# Replacements in a minibinder against a thioredoxin-like protein

Target, a thioredoxin-like fold domain-containing protein from *Clostridium tyrobutyricum*: MSDNMKPVHMFVTSWCPYCKQALSWMKELRTEDPKYTDVDIKIIDEERQPEIAKKYDYYYVPTYFVGDTKIHEGVPTKEIVKKVFDDSLK

Starting binder, 88 residues: GKLRRRRLTAEEMARLHDVVVERYPDLGSKEEIPTMSKRRFAKLMKRLLEEDGEELAAEVFADDPRARRIVAEEDEDGHYELWVEVEQ

Folding the sequences together gives this model.
């Protein structure tokens, strides 16, 4: 069994409706496939945690990083959120 | 009165985004503008706010006459922040 699960960071704002949609898809995917409950996604609100957000290079939200790799930036899809989960588990 | 600065609330930011989309459609679409990070949006708005910051405040804060101007300023790390100047 591999212990190399990659950390996931998700950057959001409190005013972006697409961030809410992405969070909803995360909940759906975890319900549909229990292995995704093992993936801890650190949700970083750039207003509340600016010191963390400053360390990452992005221009749009929501943005997902798996480890150091940016998987997605901007308007998401459910398929993109699934890819984030799958990449973290590889 | 004395001016102070505070951050915009999420609702106020949403209203500002709507105003920007309507008045300045070349800056971005209704889909794109709300997805911008705060620093991206503040940087985009910097020049516009220098010219129109009072007019934009009047529209976004129409029910708060003490809100005088919206400003964007660069911090020590080179990241732009948005503020509203409010008369005390």
């Amino acid at each position: 069994m591999s212990d190399n699960m990659k950390p996931v960071h998700m950057f959001v704002t409190s005013w972006c409706p697409y961030c809410k949609q992405a969070l909803s898809w995360m909940k759906e995917l975890r319900t549909e496939d229990p292995k995704y409950t093992d993936v801890d996604i650190k949700i970083i609100d750039e207003e509340r945690q600016p010191e963390i957000a400053k360390k990452y290079d992005y221009y749009y939200v929501p943005t997902y990083f798996v480890g150091d790799t940016k998987i997605h930036e901007g308007v998401p899809t459910k398929e993109i959120v699934k890819k984030v989960f799958d990449d973290s588990l590889k | 009165g004395k001016l102070r600065r505070r951050r915009l609330t999420a609702e106020e930011m949403a209203r500002l985004h709507d105003v920007v989309v309507e008045r300045y459609p070349d800056l971005g679409s209704k889909e794109e503008i709300p997805t911008m990070s705060k620093r991206r949006f503040a940087k985009l708005m910097k020049r516009l706010l220098e010219e129109d910051g009072e007019e934009l405040a009047a529209e976004v804060f129409a029910d708060d006459p003490r809100a005088r101007r919206i400003v964007a300023e660069e911090d020590e790390d080179g990241h732009y922040e948005l503020w509203v100047e409010v008369e005390q």

The target site combines loop residues (Thr13 to Cys16, Glu46, Glu47, Tyr56 to Val61, Val75) with helical ones (Pro17, Tyr18, Ala53, Lys54). All structures and binding changes here are computed, not measured in a laboratory.

Each step makes replacements in the reference, the best binder so far, initially the starting design.

## Step 1: p.Glu31Gln and p.Glu32Asp

In binder helix 2, Glu31 rests against target Tyr18, while Glu32 packs and hydrogen-bonds with target Tyr60. Do these replacements reduce binding?

Prediction: No, binding holds, and the reference stays. Gln31 has no lasting contact, Asp32 only grazes target Tyr18 and Val75, and the contacts with target Lys54 disappear. New contacts from binder Met36 to target Trp15 and binder Arg39 to target Tyr59 may compensate.

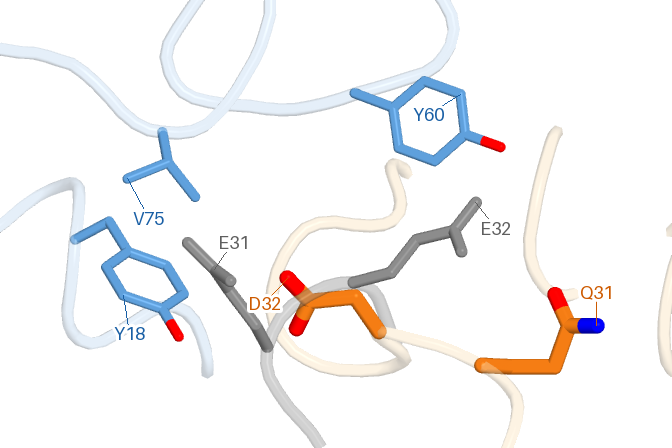
p.Glu31Gln and p.Glu32Asp near target Tyr18, Tyr60 and Val75, with old side chains gray, new ones orange and target residues blue. Throughout, dashed lines are the polar contacts of just the one model drawn; the discussion ignores those that don't recur across predictions.

## Step 2: p.Glu31Met and p.Asp75Pro

Binder Glu31 touches target Tyr18, and binder Asp75, in strand 2, forms a salt bridge with target Lys54. Would this pair help or hurt the interaction?

Prediction: Hurt, badly. No reliable bound arrangement emerges. Proline lacks a backbone NH and could disrupt the strand, though methionine may also contribute.

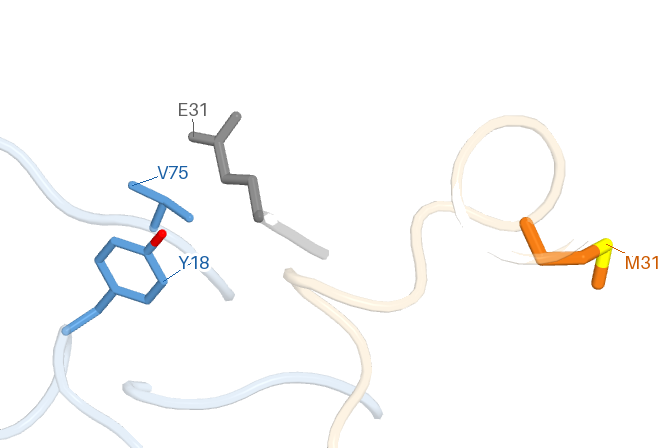
p.Glu31Met, overlaid on the reference pose, near target Tyr18 and Val75.

## Step 3: p.Lys38Arg and p.His79Asp

Binder Lys38, in helix 3, touches target Trp15, salt-bridges target Glu47 and hydrogen-bonds through its backbone to target Glu46. Binder His79, in strand 3, leans on target Lys54. Is binding diminished in this variant?

Prediction: No, it is undiminished, and the reference stays. Arg38 keeps the Trp15 contact and backbone bond but loses the salt bridge, suggesting that bridge is dispensable. Asp79 hardly reaches Lys54.

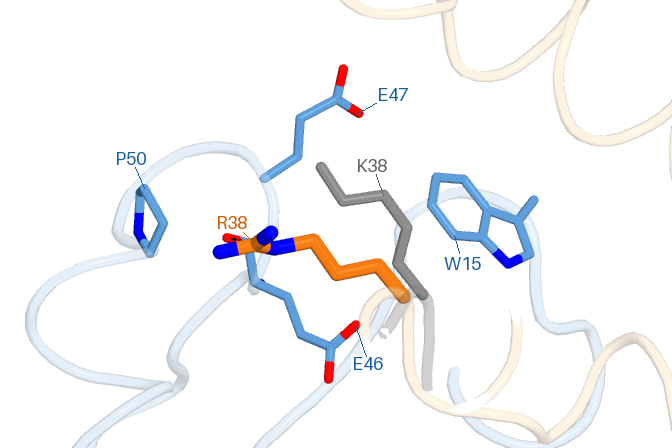
p.Lys38Arg near target Trp15, Glu46 and Glu47.

## Step 4: p.Thr35Ser

Binder Thr35, in helix 2, sits against target Tyr18 and shares a backbone hydrogen bond with target Val61. How does this replacement change predicted affinity?

Prediction: Affinity rises, and this variant becomes the reference. Ser35 keeps both interactions, so the contacts do not explain the gain. Removing a methyl group may ease a tight fit.

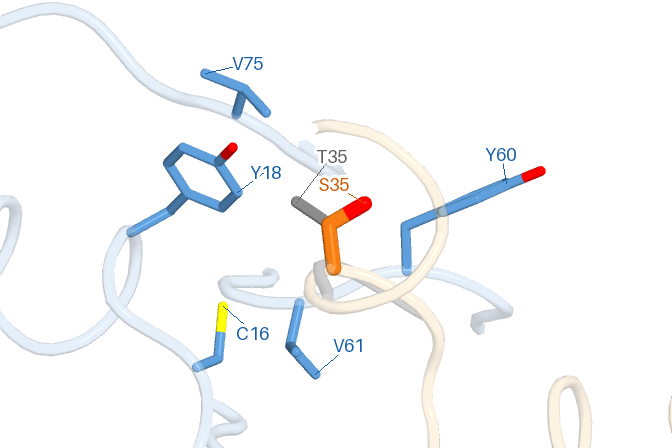
p.Thr35Ser near target Tyr18, Tyr60 and Val61.

## Step 5: p.Arg7Tyr and p.Ala10Asn

Binder Arg7, in a loop, salt-bridges target Glu47. Binder Ala10, in helix 1, nestles against target Ser14 and Trp15. Should we expect these replacements to improve the binder?

Prediction: No, expect a steep decline. Tyr7 makes no stable contact, and Asn10 hydrogen-bonds to Ser14 but leaves Trp15. Losing either the charge pair or the close packing could be responsible.

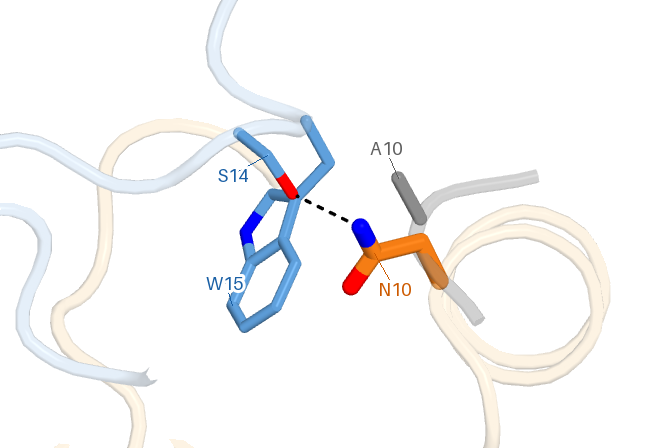
p.Ala10Asn near target Ser14 and Trp15.

## Step 6: p.Lys38Asn and p.His79Tyr

Binder Lys38 engages target Trp15, Glu46 and Glu47, and binder His79 touches target Lys54. Does this pair make the association less stable?

Prediction: No, stability is about the same, and the reference stays. Asn38 retains Trp15 and hydrogen-bonds to both glutamates, while Tyr79 still meets Lys54. Binder Asp77 now approaches the like-charged target Glu51. Position 38 apparently needs no positive charge.

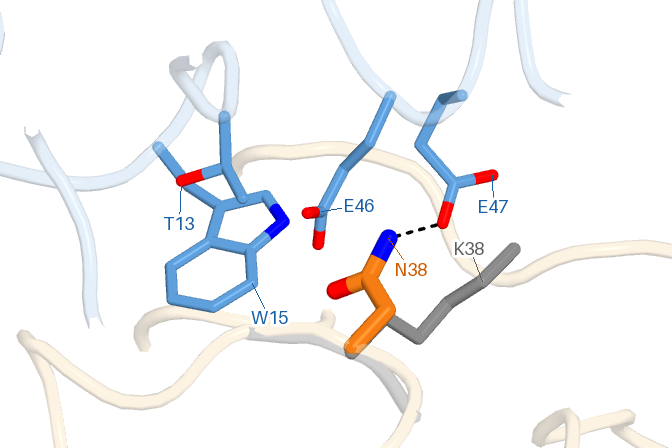
p.Lys38Asn near target Trp15, Glu46 and Glu47.

## Step 7: p.Arg7Asn and p.Ala10Glu

Binder Arg7 pairs with target Glu47, and binder Ala10 touches target Ser14 and Trp15. Do these replacements reduce binding?

Prediction: Yes, they reduce it. Glu10 keeps both neighbours, but the short, neutral Asn7 only brushes Glu47. The missing salt bridge is a plausible cause, though it is not tested alone.

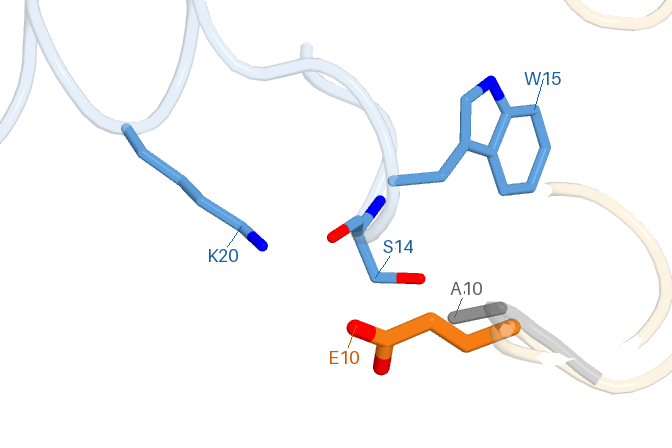
p.Ala10Glu near target Ser14, Trp15 and Lys20.

## Step 8: p.Ala10Lys and p.Glu32Asp

Binder Ala10 lies against target Ser14 and Trp15, and binder Glu32 hydrogen-bonds to target Tyr60. Would this pair help or hurt?

Prediction: Hurt, considerably. Lys10 keeps only Ser14, Asp32 scarcely reaches Tyr60, and binder Arg7 loses its bridge to target Glu47. Since Asp32 is tolerated in step 1, suspicion falls on the long lysine or the combination.

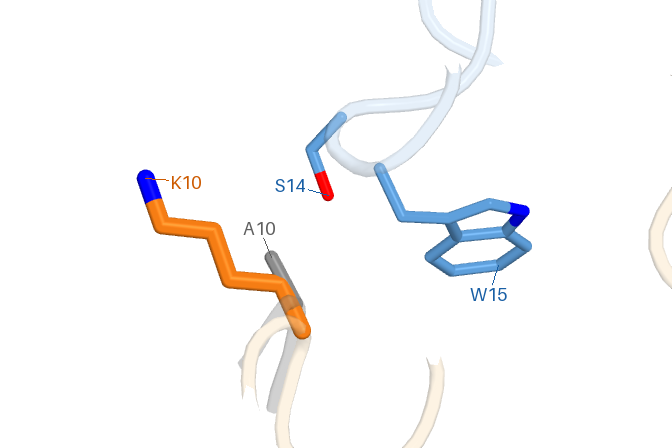
p.Ala10Lys near target Ser14 and Trp15.

## Step 9: p.Met36Tyr and p.Asp75Glu

Binder Met36, in a loop, lies against target Tyr60, and binder Asp75 pairs with target Lys54. Is binding diminished in this variant?

Prediction: Yes, diminished. Tyr36 still meets Tyr60, but binder Arg40 loses its hold on that residue, perhaps crowded out by the new ring. Glu75, despite keeping the charge, finds no steady partner.

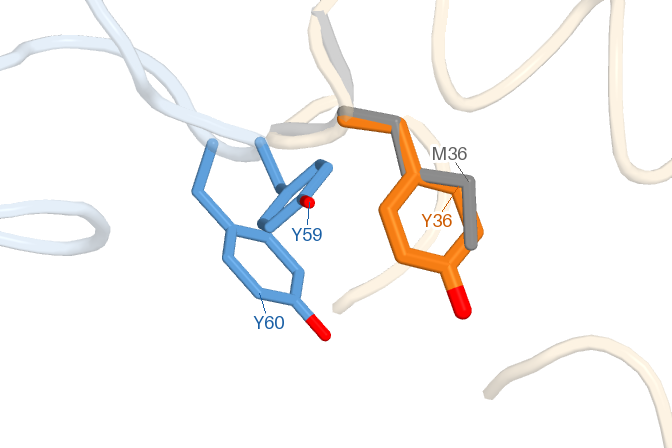
p.Met36Tyr near target Tyr59 and Tyr60.

## Step 10: p.Met36Trp and p.Arg40Val

Binder Met36 touches target Tyr60. Binder Arg40, in helix 3, packs against target Tyr59 and Tyr60 and hydrogen-bonds to the latter. What happens to predicted affinity with these replacements?

Prediction: Affinity falls. Trp36 meets Tyr60, but Val40 reaches only Tyr59, and binder Glu32 also loses Tyr60. These losses seem to outweigh a new contact between binder Pro34 and target Pro17.

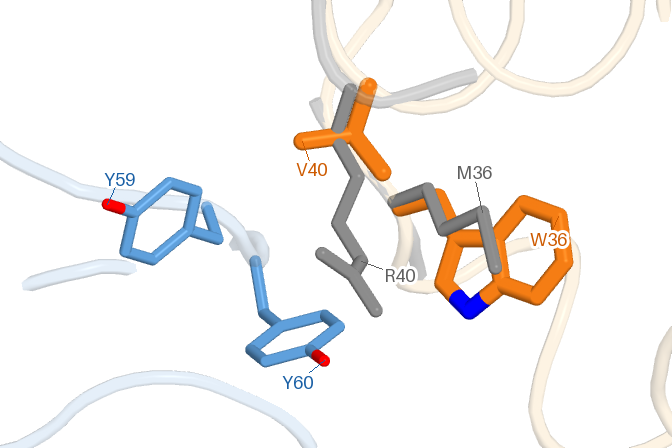
p.Met36Trp and p.Arg40Val near target Tyr59 and Tyr60.

## Step 11: p.Glu32Ser

Binder Glu32 packs and hydrogen-bonds with target Tyr60. Should we expect serine here to improve the binder?

Prediction: No, expect a decline. Ser32 barely reaches Tyr60, and binder Arg7 and Ala10 lose their target partners, although binder Pro34 and Arg39 gain contacts. Glutamate's length and charge may help seat the binder, but step 1 suggests that shortening can be offset.

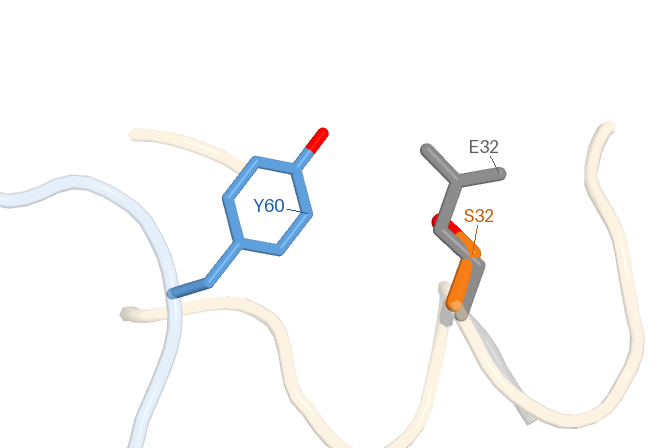
p.Glu32Ser near target Tyr60.

## Step 12: p.Ser35Asp

Binder Ser35 touches target Tyr18 and bonds backbone to backbone with target Val61. Does this replacement make the association less stable?

Prediction: Yes, much less stable. Asp35 keeps both interactions and adds target Tyr60 and Gly74, while binder Ala10 loses target Ser14 and Trp15. A charge in this snug, partly aromatic spot is probably costly despite the extra contacts.

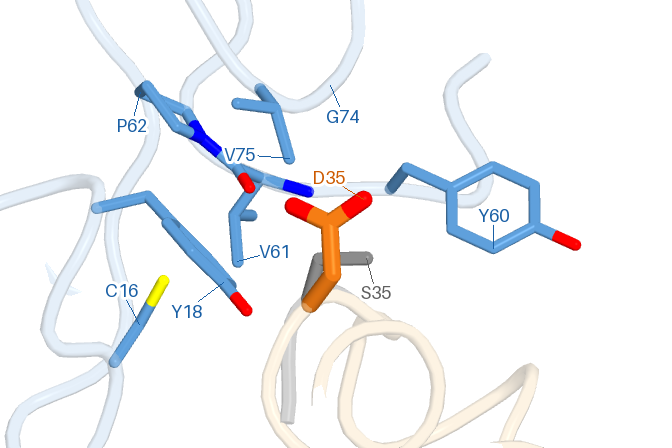
p.Ser35Asp near target Tyr18, Tyr60, Val61 and Gly74.

## Step 13: p.His17Trp and p.Arg40Tyr

Binder His17, in helix 1, touches target Trp15. Binder Arg40 spans target Tyr59 and Tyr60. Do these replacements reduce binding?

Prediction: Yes, sharply. Both new rings keep those neighbours, but position 40 loses its hydrogen bond to Tyr60, and binder Ala10 leaves target Ser14. The bulky rings may shift the binder, though these modest changes do not fully explain the drop.

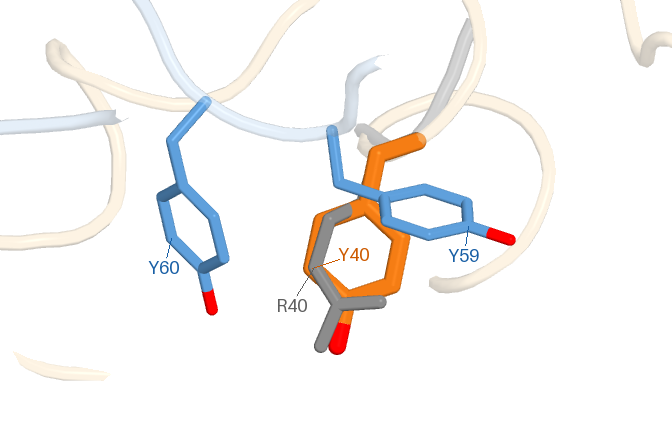
p.Arg40Tyr near target Tyr59 and Tyr60.

## Step 14: p.Lys38Leu and p.Arg40His

Binder Lys38 touches target Trp15 and salt-bridges target Glu47, while binder Arg40 hydrogen-bonds to target Tyr60. Would this pair help or hurt?

Prediction: Help, and both replacements enter the reference. Leu38 packs against target Trp15, Glu46 and Glu47, keeping the backbone bond to Glu46. His40 touches target Tyr59 and Tyr60 and hydrogen-bonds to the Tyr59 backbone. Either nonpolar packing or the new bond could explain the gain.

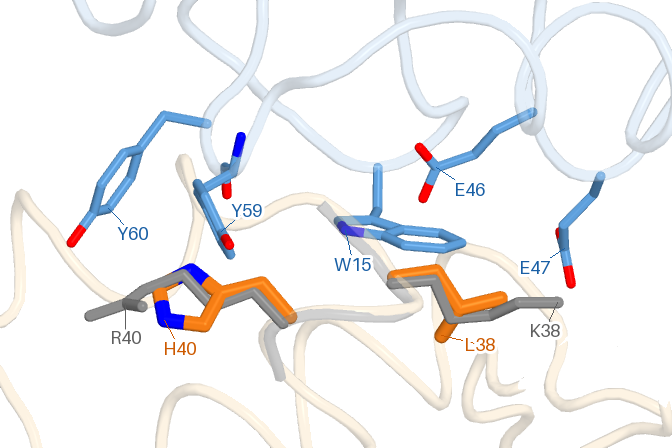
p.Lys38Leu and p.Arg40His near target Trp15, Glu46, Glu47, Tyr59 and Tyr60.

## Step 15: p.His17Gln and p.Arg47Glu

Binder His17 rests on target Trp15. Binder Arg47, in helix 3, has no consistent target contact. Is binding diminished in this variant?

Prediction: No, it is enhanced, and both replacements enter the reference. Gln17 only skims Trp15, and binder Glu47 still has no steady partner. However, binder Pro34 gains target Pro17, and binder Arg39 packs and hydrogen-bonds with target Glu46, suggesting an indirect benefit.

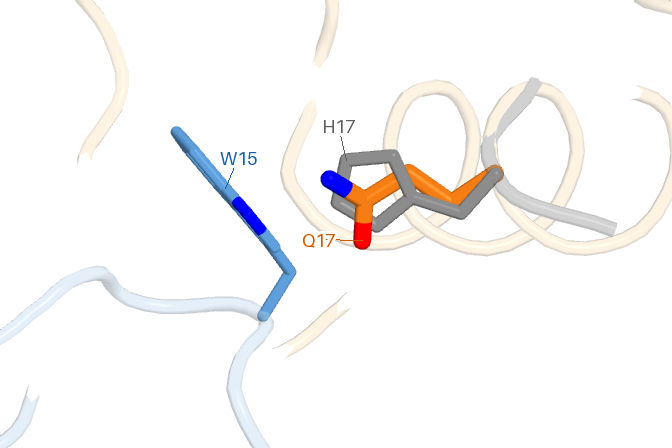
p.His17Gln near target Trp15.

## Step 16: p.Pro34Arg and p.Leu38Arg

Binder Pro34, in helix 2, touches target Pro17. Binder Leu38 lies against target Trp15, Glu46 and Glu47. How do these replacements change predicted affinity?

Prediction: Affinity falls steeply, with no dependable bound arrangement. Arg38 is tolerated in step 3, so losing the compact proline may matter more, although that earlier arginine replaces lysine rather than leucine.

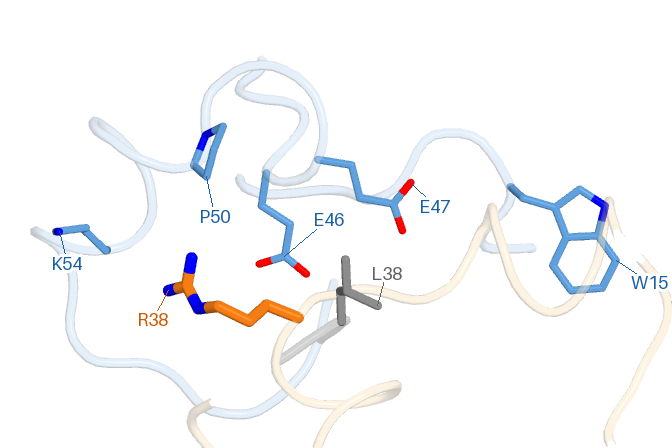
p.Leu38Arg near target Trp15, Glu46 and Glu47.

## The overall best design

The step 15 variant carries p.His17Gln, p.Thr35Ser, p.Lys38Leu, p.Arg40His and p.Arg47Glu. It has a confidently modelled interface and is predicted to bind far better than the start.

Final sequence: GKLRRRRLTAEEMARLQDVVVERYPDLGSKEEIPSMSLRHFAKLMKELLEEDGEELAAEVFADDPRARRIVAEEDEDGHYELWVEVEQ

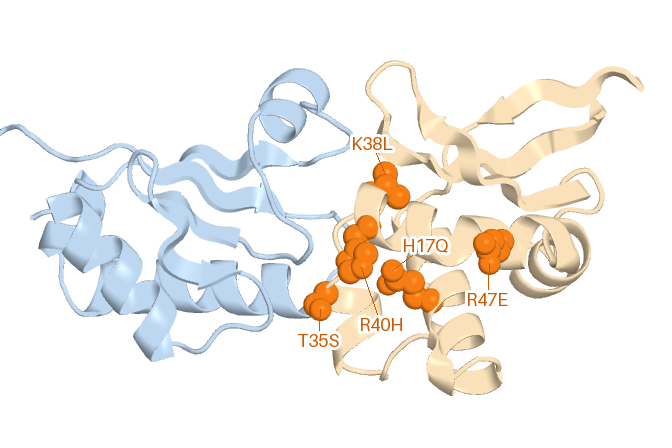
The final complex, with the target pale blue, the binder pale orange and side chains that differ from the start as orange spheres.

## What this target wants

The predictions favor an interface centred on binder residues 35 to 40. Backbone hydrogen bonds join Ser35 to target Val61 and Ser37 to target Tyr59, while Arg39 bonds to the backbones of target Ala53 and Tyr56.

Position 35 favors small, neutral serine. Leucine at 38 and histidine at 40 are favored together, covering target Trp15, Tyr59 and Tyr60. The predictions also support keeping binder Glu32 and flexible Met36 against target Tyr60, Pro34 against target Pro17, small Ala10 beside target Trp15, and positive Arg7 opposite target Glu47. Contacts with target Lys54 appear more negotiable.

The clearest replacements to avoid are aspartate at 35 and serine at 32. On paired evidence only, the predictions also disfavor larger polar residues at 10, bulky aromatics at 17, 36 or 40, arginine at 34 and proline at 75.